# Mutating a helical minibinder against a TraR/DksA family regulator

A protein surface that mixes charged and nonpolar side chains poses an awkward problem: a binder must cover the hydrocarbon without stripping water from charges it cannot pair. The target here, a TraR/DksA family transcriptional regulator from Nitrospira, presented such a surface along its helices.

Target sequence: MTQPTLDYDHFRATLLTLQRELLAVSATGQEAAQPVELDQTAVGRVSRMDALQQQAMAQAAQQRRHIQLQRIESALQRLENGKFGWCVRCGEEISRKRLDVDPTAPLCIACADGRNP

Starting minibinder, 93 residues: GDDLFEEIVKNFKKLKLEYEKLAVSINKDPNAEEKIREYISDVRKLEELIDKLIKELEKEIKDPKKSKEEKDDAKDYLAILFEIRQELAEPIN

Structure prediction before any mutation:
Amino acid sequence: MTQPTLDYDHFRATLLTLQRELLAVSATGQEAAQPVELDQTAVGRVSRMDALQQQAMAQAAQQRRHIQLQRIESALQRLENGKFGWCVRCGEEISRKRLDVDPTAPLCIACADGRNP
Amino acid sequence: GDDLFEEIVKNFKKLKLEYEKLAVSINKDPNAEEKIREYISDVRKLEELIDKLIKELEKEIKDPKKSKEEKDDAKDYLAILFEIRQELAEPIN
Repeated sequence: MTQPTLDYDHFRATLLTLQRELLAVSATGQEAAQPVELDQTAVGRVSRMDALQQQAMAQAAQQRRHIQLQRIESALQRLENGKFGWCVRCGEEISRKRLDVDPTAPLCIACADGRNP
Repeated sequence: GDDLFEEIVKNFKKLKLEYEKLAVSINKDPNAEEKIREYISDVRKLEELIDKLIKELEKEIKDPKKSKEEKDDAKDYLAILFEIRQELAEPIN
């Protein structure tokens, strides 16, 4: 069962493009997330706190990429199973505008906000 | 209305990818601090556009000349914009 207002080919292409981009970044990001060796030269001494903050940013981003890749895979499976565009909790339609922002969203706005009875 | 929302979504998706690229190059790029400042500046500019549209949508919700359907649609846009704004703040906080 499909939502006639949704362009499924568009969303599939969008998800595959995002997946490809994140996989390319993830291969590089593994190296960037490694613990930083602090350089005791002029740059290392002055920027030690900034280097630790930058390492924390890289580690958080790598975690977010892994989660996002899982969400992309789940959304692609919903496309294959004919369930894309339907809230996995309540079964109602997920609006086109919500999916335009986040094509991996599994919940409608009401369920995501915890307002669904 | 719709043109501003589409601009916000386009810029949001662009900034999400820029953040990912910055994060992977951050400890190897001698210009990382400048690029981070530029990213934060772009986030602030997008927050201004978001706040502008939120204000317009709040006026629509209170407008007695707008139908219930138009007001409900505005509420859906507001919920999405609040999610975008919250997600923009997460990486820089």

Every structure was predicted, and every outcome was computed from the modelled interface rather than measured. Each round mutated the binder's running best.

## Round 1: L22->I

With L22->I, computed binding stayed about level. The leucine, on helix 1, had only grazed target M57, and isoleucine made no lasting contact. Binder F5 gained packing on target V101, but the starting design was kept.

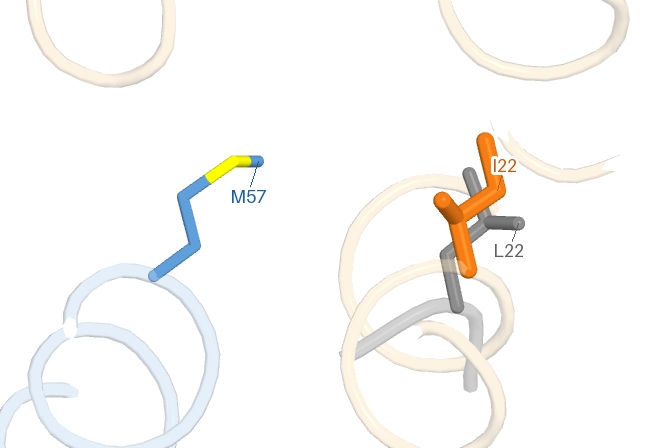
L22->I near target M57, with the old side chain in gray, the new in orange and target residues in blue. Throughout, dashed lines are the polar contacts of just the one model drawn; the text goes by what most predictions agree on, which may be fewer bonds.

## Round 2: A23->G

A23->G ranked about the same and was set aside. Alanine had brushed target A32, M57, A58, A61 and R65, whereas glycine brushed only A58 and A61. The methyl group apparently contributed little overall.

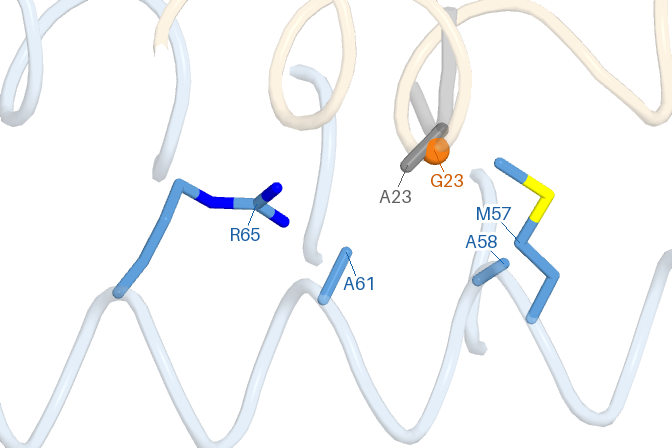
A23->G beside target M57, A58, A61 and R65.

## Round 3: E33->T

Computed binding went up with E33->T, which entered the running best. The glutamate, on helix 2, had sat close to target D50. Threonine made no persistent contact, so relief of repulsion between carboxylates was the likely benefit. Binder F5 also gained packing on target V101.

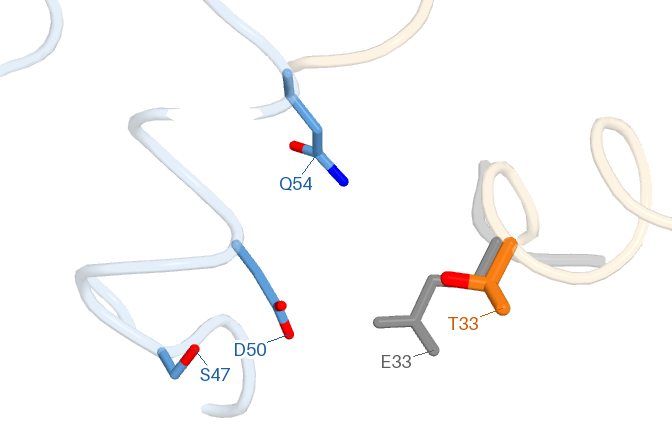
E33->T near target S47, D50 and Q54.

## Round 4: I26->Y/E87->R

I26->Y/E87->R gave a poorer predicted binder and was discarded. Isoleucine had rested against target Q54 and M57, but tyrosine kept only Q54. On helix 3, position 87 exchanged a glancing contact with target R64 for a salt bridge to D102. Other losses included binder N27's hydrogen bond to the target A32 backbone. Neither mutation could be blamed alone.

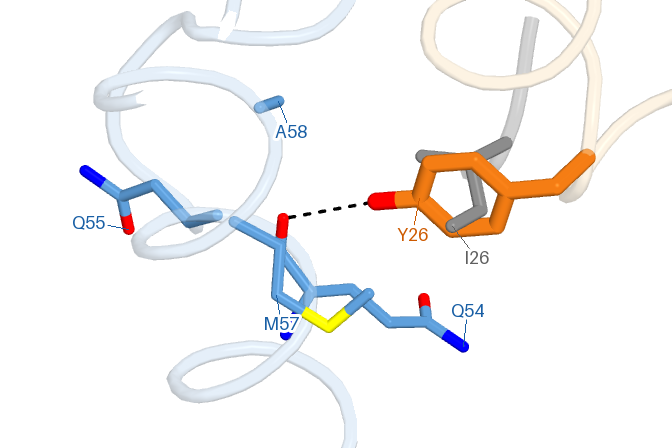
I26->Y among target Q54, Q55, M57 and A58.

## Round 5: N27->G

N27->G left the ranking essentially unchanged and was not kept. Glycine gave up the hydrogen bond to the target A32 backbone and merely skimmed target Q54. A new hydrogen bond from binder T33 to that glutamine may have compensated.

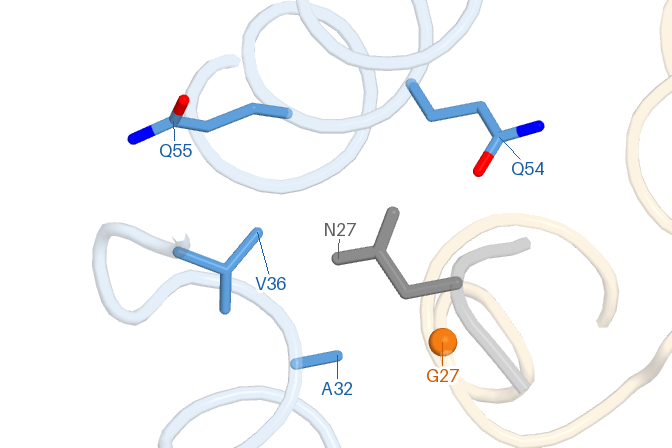
N27->G near target A32, V36, Q54 and Q55.

## Round 6: D76->W

D76->W ranked far worse and was rejected. The aspartate, on helix 3, had lain against target K97. The mutant could not be placed reliably on the target, so crowding by the bulky indole remained only a guess.

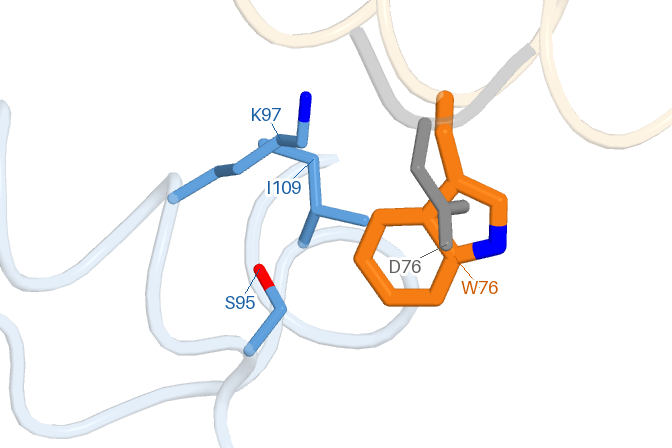
D76->W with target S95, K97 and I109.

## Round 7: K13->E/E90->D

Computed binding went down sharply with K13->E/E90->D, and the pair was dropped. On helix 1, lysine had hydrogen-bonded to the target D100 backbone and packed against V101, which glutamate scarcely reached. Position 90 had no stable contact in either form. This pointed toward K13->E as the cause, although it was not tested alone.

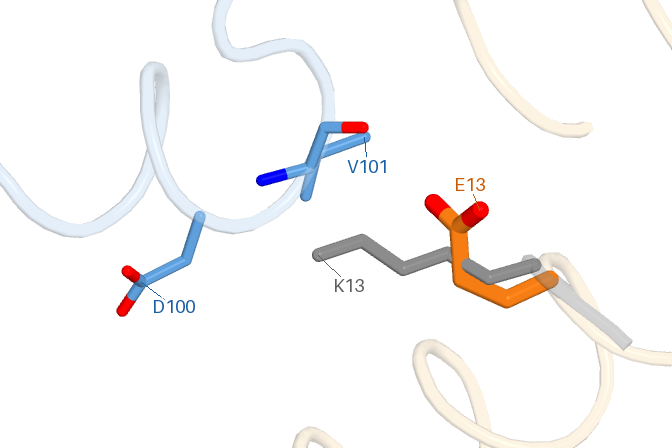
K13->E beside target D100 and V101.

## Round 8: K28->R

K28->R produced a comparable predicted binder, so lysine stayed. Its salt bridge from helix 1 to target E31 disappeared, and arginine found no regular partner, suggesting that the bridge was worth little.

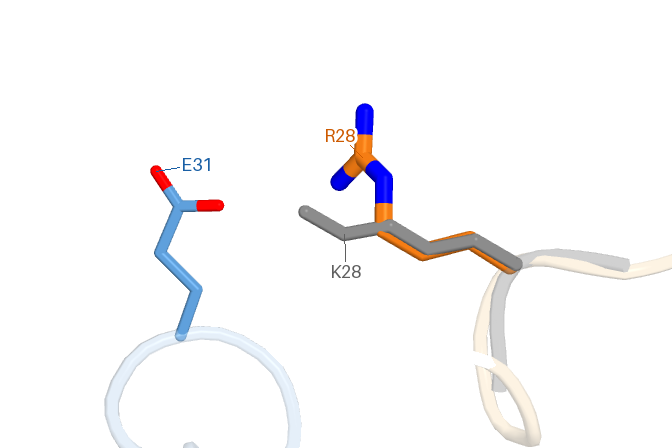
K28->R near target E31.

## Round 9: Y19->E

Y19->E was a far poorer predicted binder and was abandoned. The tyrosine, on helix 1, had covered target M57 and A61, while glutamate formed a salt bridge with target R64. The ion pair apparently could not repay the lost nonpolar packing.

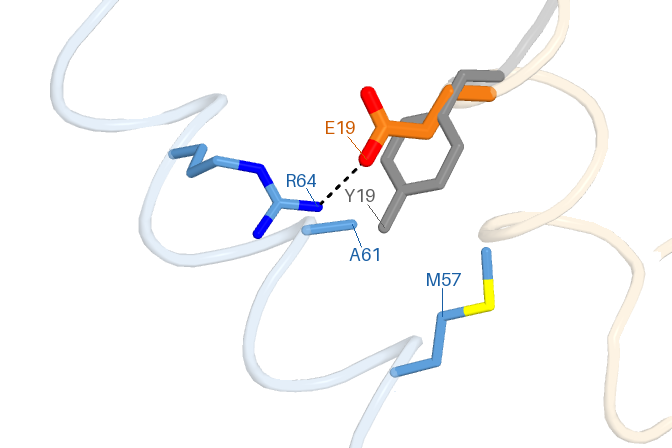
Y19->E beside target M57, A61 and R64.

## Round 10: E20->Q

E20->Q ranked better and was carried forward. The glutamate, on helix 1, had packed and paired its charge with target R65. Glutamine retained the packing, hydrogen-bonded to R65, and added packing and a backbone hydrogen bond at target A61. Unlike a carboxylate, an amide can donate as well as accept hydrogen bonds, which probably suited this spot. Binder E90 also gained a salt bridge to target R64.

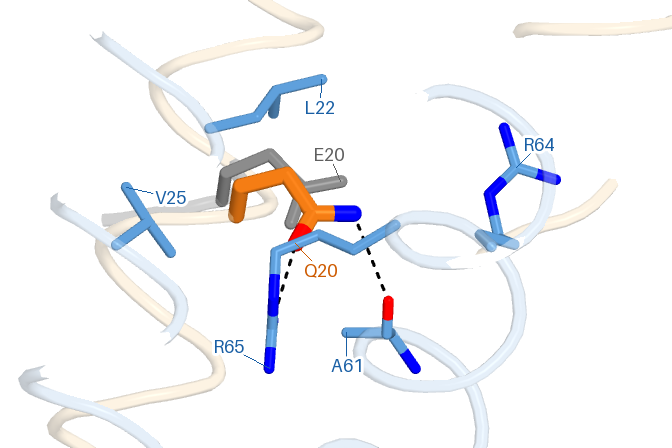
E20->Q among target L22, V25, A61, R64 and R65.

## Round 11: K28->Y

Computed binding held steady with K28->Y, which was not adopted. Lysine by then only grazed target E31, and the tyrosine ring found nothing to rest on consistently.

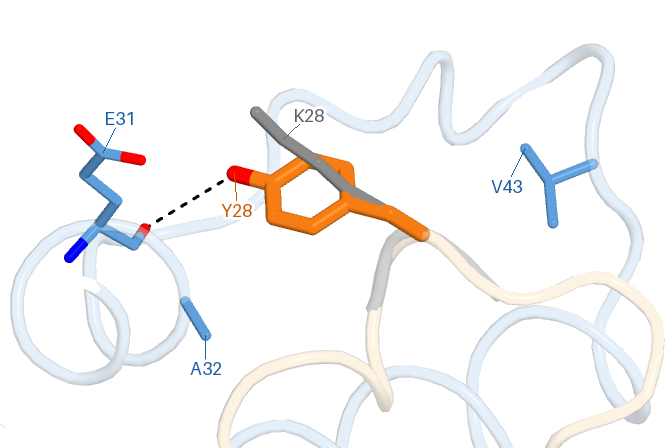
K28->Y near target E31, A32 and V43.

## Round 12: I36->K

I36->K ranked alongside the running best without replacing it. The isoleucine, on helix 2, had leaned on target M57, whereas lysine only brushed target Q53. Binder I26 also lost its hold on M57. The contacts did not explain why these losses were tolerated.

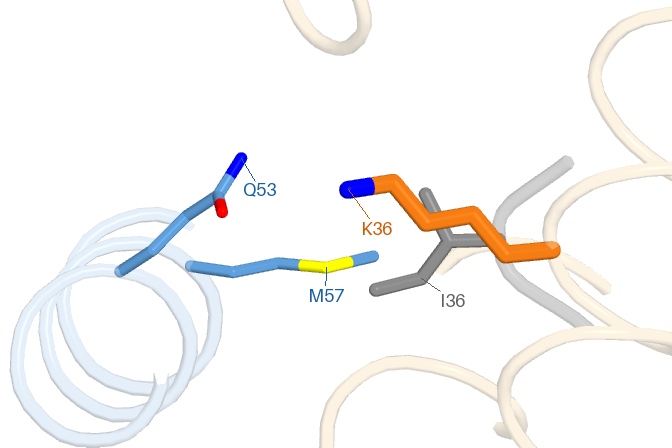
I36->K beside target Q53 and M57.

## Round 13: Q20->R/Y77->I

With Q20->R/Y77->I, computed binding went down steeply, and neither mutation was kept. Arginine packed against target L22 but forfeited glutamine's contacts with target A61 and R65. On helix 3, isoleucine touched target K97 as tyrosine had. Lost hydrogen bonds and a positive charge near R65 offered a plausible explanation, but the two effects were not separated.

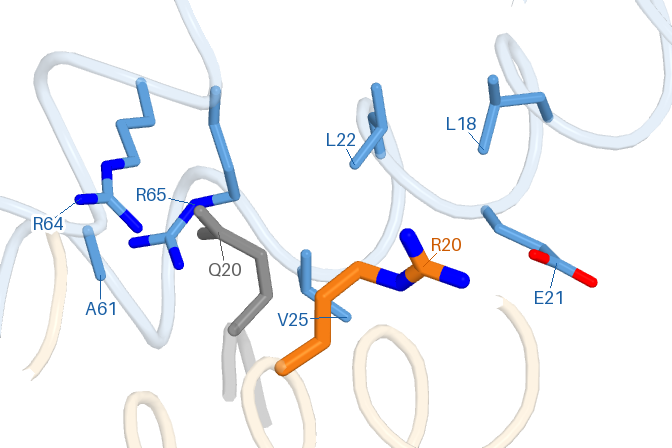
Q20->R with nearby target residues, including L22, A61, R64 and R65.

## Round 14: K28->W

K28->W made no appreciable difference to the ranking and was passed over. A faint contact with target E31 became a faint one with target A32, again suggesting a peripheral position.

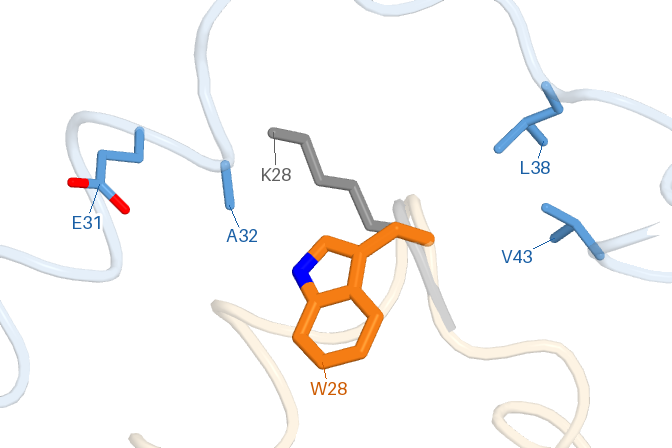
K28->W near target E31, A32, L38 and V43.

## Round 15: A79->S/E90->Q

A79->S/E90->Q left computed binding much as it was, and the running best stood. On helix 3, serine hydrogen-bonded to target D113, which alanine had hardly touched. At position 90, the salt bridge to target R64 became a hydrogen bond. These effects may have been small or may have cancelled.

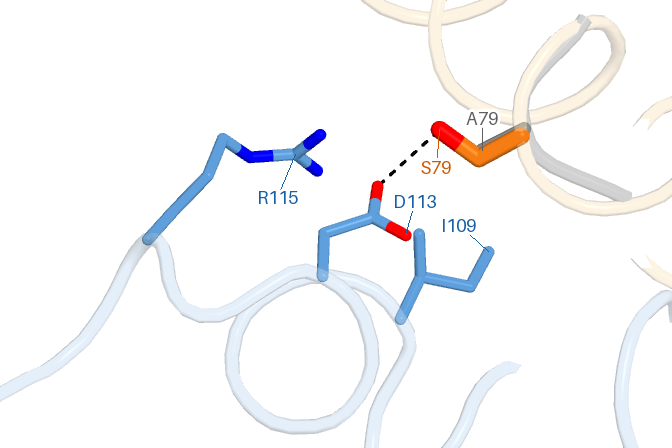
A79->S beside target I109, D113 and R115.

## Round 16: L17->M/I80->L

L17->M/I80->L yielded a better predicted binder and became the running best. On helix 1, flexible methionine kept leucine's packing against target E21 and also reached target L22. On helix 3, the new leucine retained target K97, R98 and I109 but lost V101, as did binder F12. Methionine's longer reach may have helped, though the credit belonged to the pair.

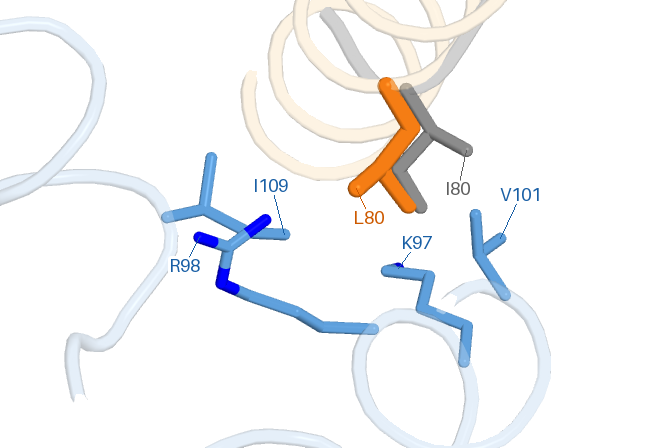
I80->L among target K97, R98, V101 and I109.

## Round 17: Y19->R

Y19->R ranked worse, so tyrosine remained. Arginine surrendered the packing on target M57 and A61 without finding a stable partner, and neighbouring binder Q20 lost its contacts with A61. With either charge disfavored, this position seemed to need the ring's nonpolar surface.

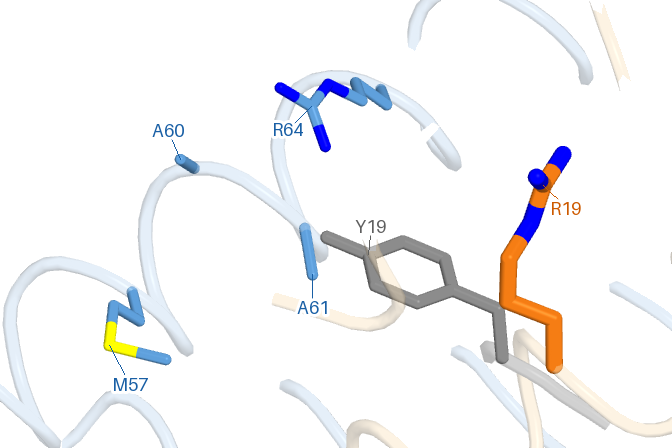
Y19->R near target M57, A60, A61 and R64.

## Round 18: L80->F

Computed binding went down with L80->F, which was discarded. Phenylalanine met target K97, R98 and I109, just as leucine had. Binder F5, Y77 and A79 gained contacts, but binder D73 lost its salt bridge to target K97. The larger ring may have disturbed the fit around that lysine.

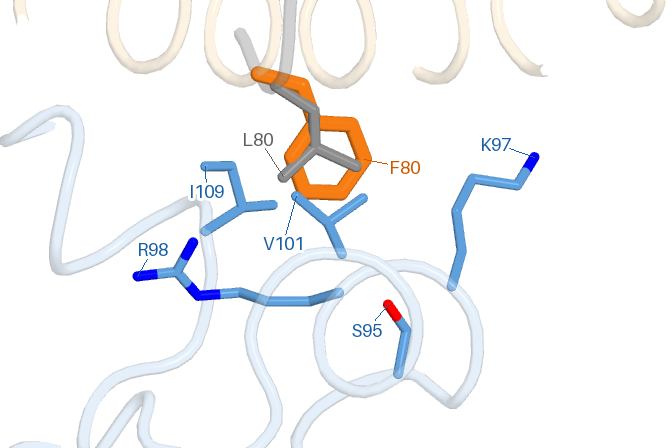
L80->F among target S95, K97, R98, V101 and I109.

## The final design: L17->M/E20->Q/E33->T/I80->L

The overall best, from round 16, ranked far better than the start, and its interface was predicted with confidence.

Final sequence: GDDLFEEIVKNFKKLKMEYQKLAVSINKDPNATEKIREYISDVRKLEELIDKLIKELEKEIKDPKKSKEEKDDAKDYLALLFEIRQELAEPIN

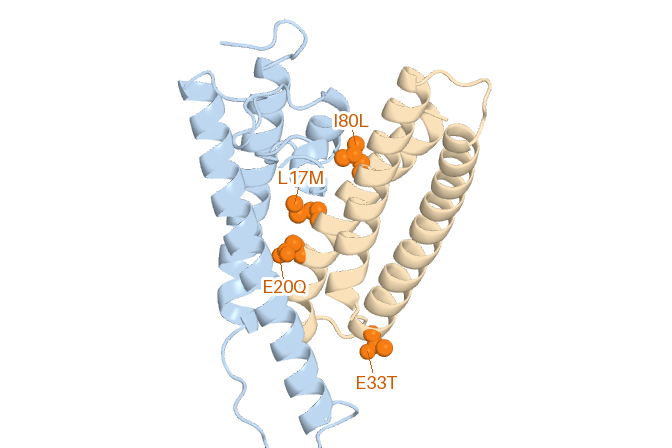
The final complex, with the target in pale blue, the binder in pale orange and the mutated side chains as orange spheres.

## What this target wants from a binder

The predictions favored an interface carried by helices 1 and 3. On helix 1, nonpolar surfaces met: binder M17 lay against target L22, binder Y19 against target M57 and A61, binder V24 against target V25, and binder I26 against target M57. The binder's position 20 did best with a neutral amide bonding to target R65 and the A61 backbone. Binder K13, reaching target D100 and V101, also appeared worth preserving.

On helix 3, the predictions preferred aliphatic leucine to phenylalanine at position 80, against target K97, R98 and I109. Binder D73, D76, E83 and E90 paired with target K97, R115, R98 and R64, respectively, although no round isolated the value of these bridges. Binder F5, V9 and I84, never mutated, covered target V101.

The predictions argued against charge at binder position 19, tryptophan at 76 and an acid at 33 near target D50, while position 28 tolerated every replacement tried. Overall, they favored preserving nonpolar packing, matching hydrogen-bond partners and removing like-charge repulsion over simply collecting salt bridges.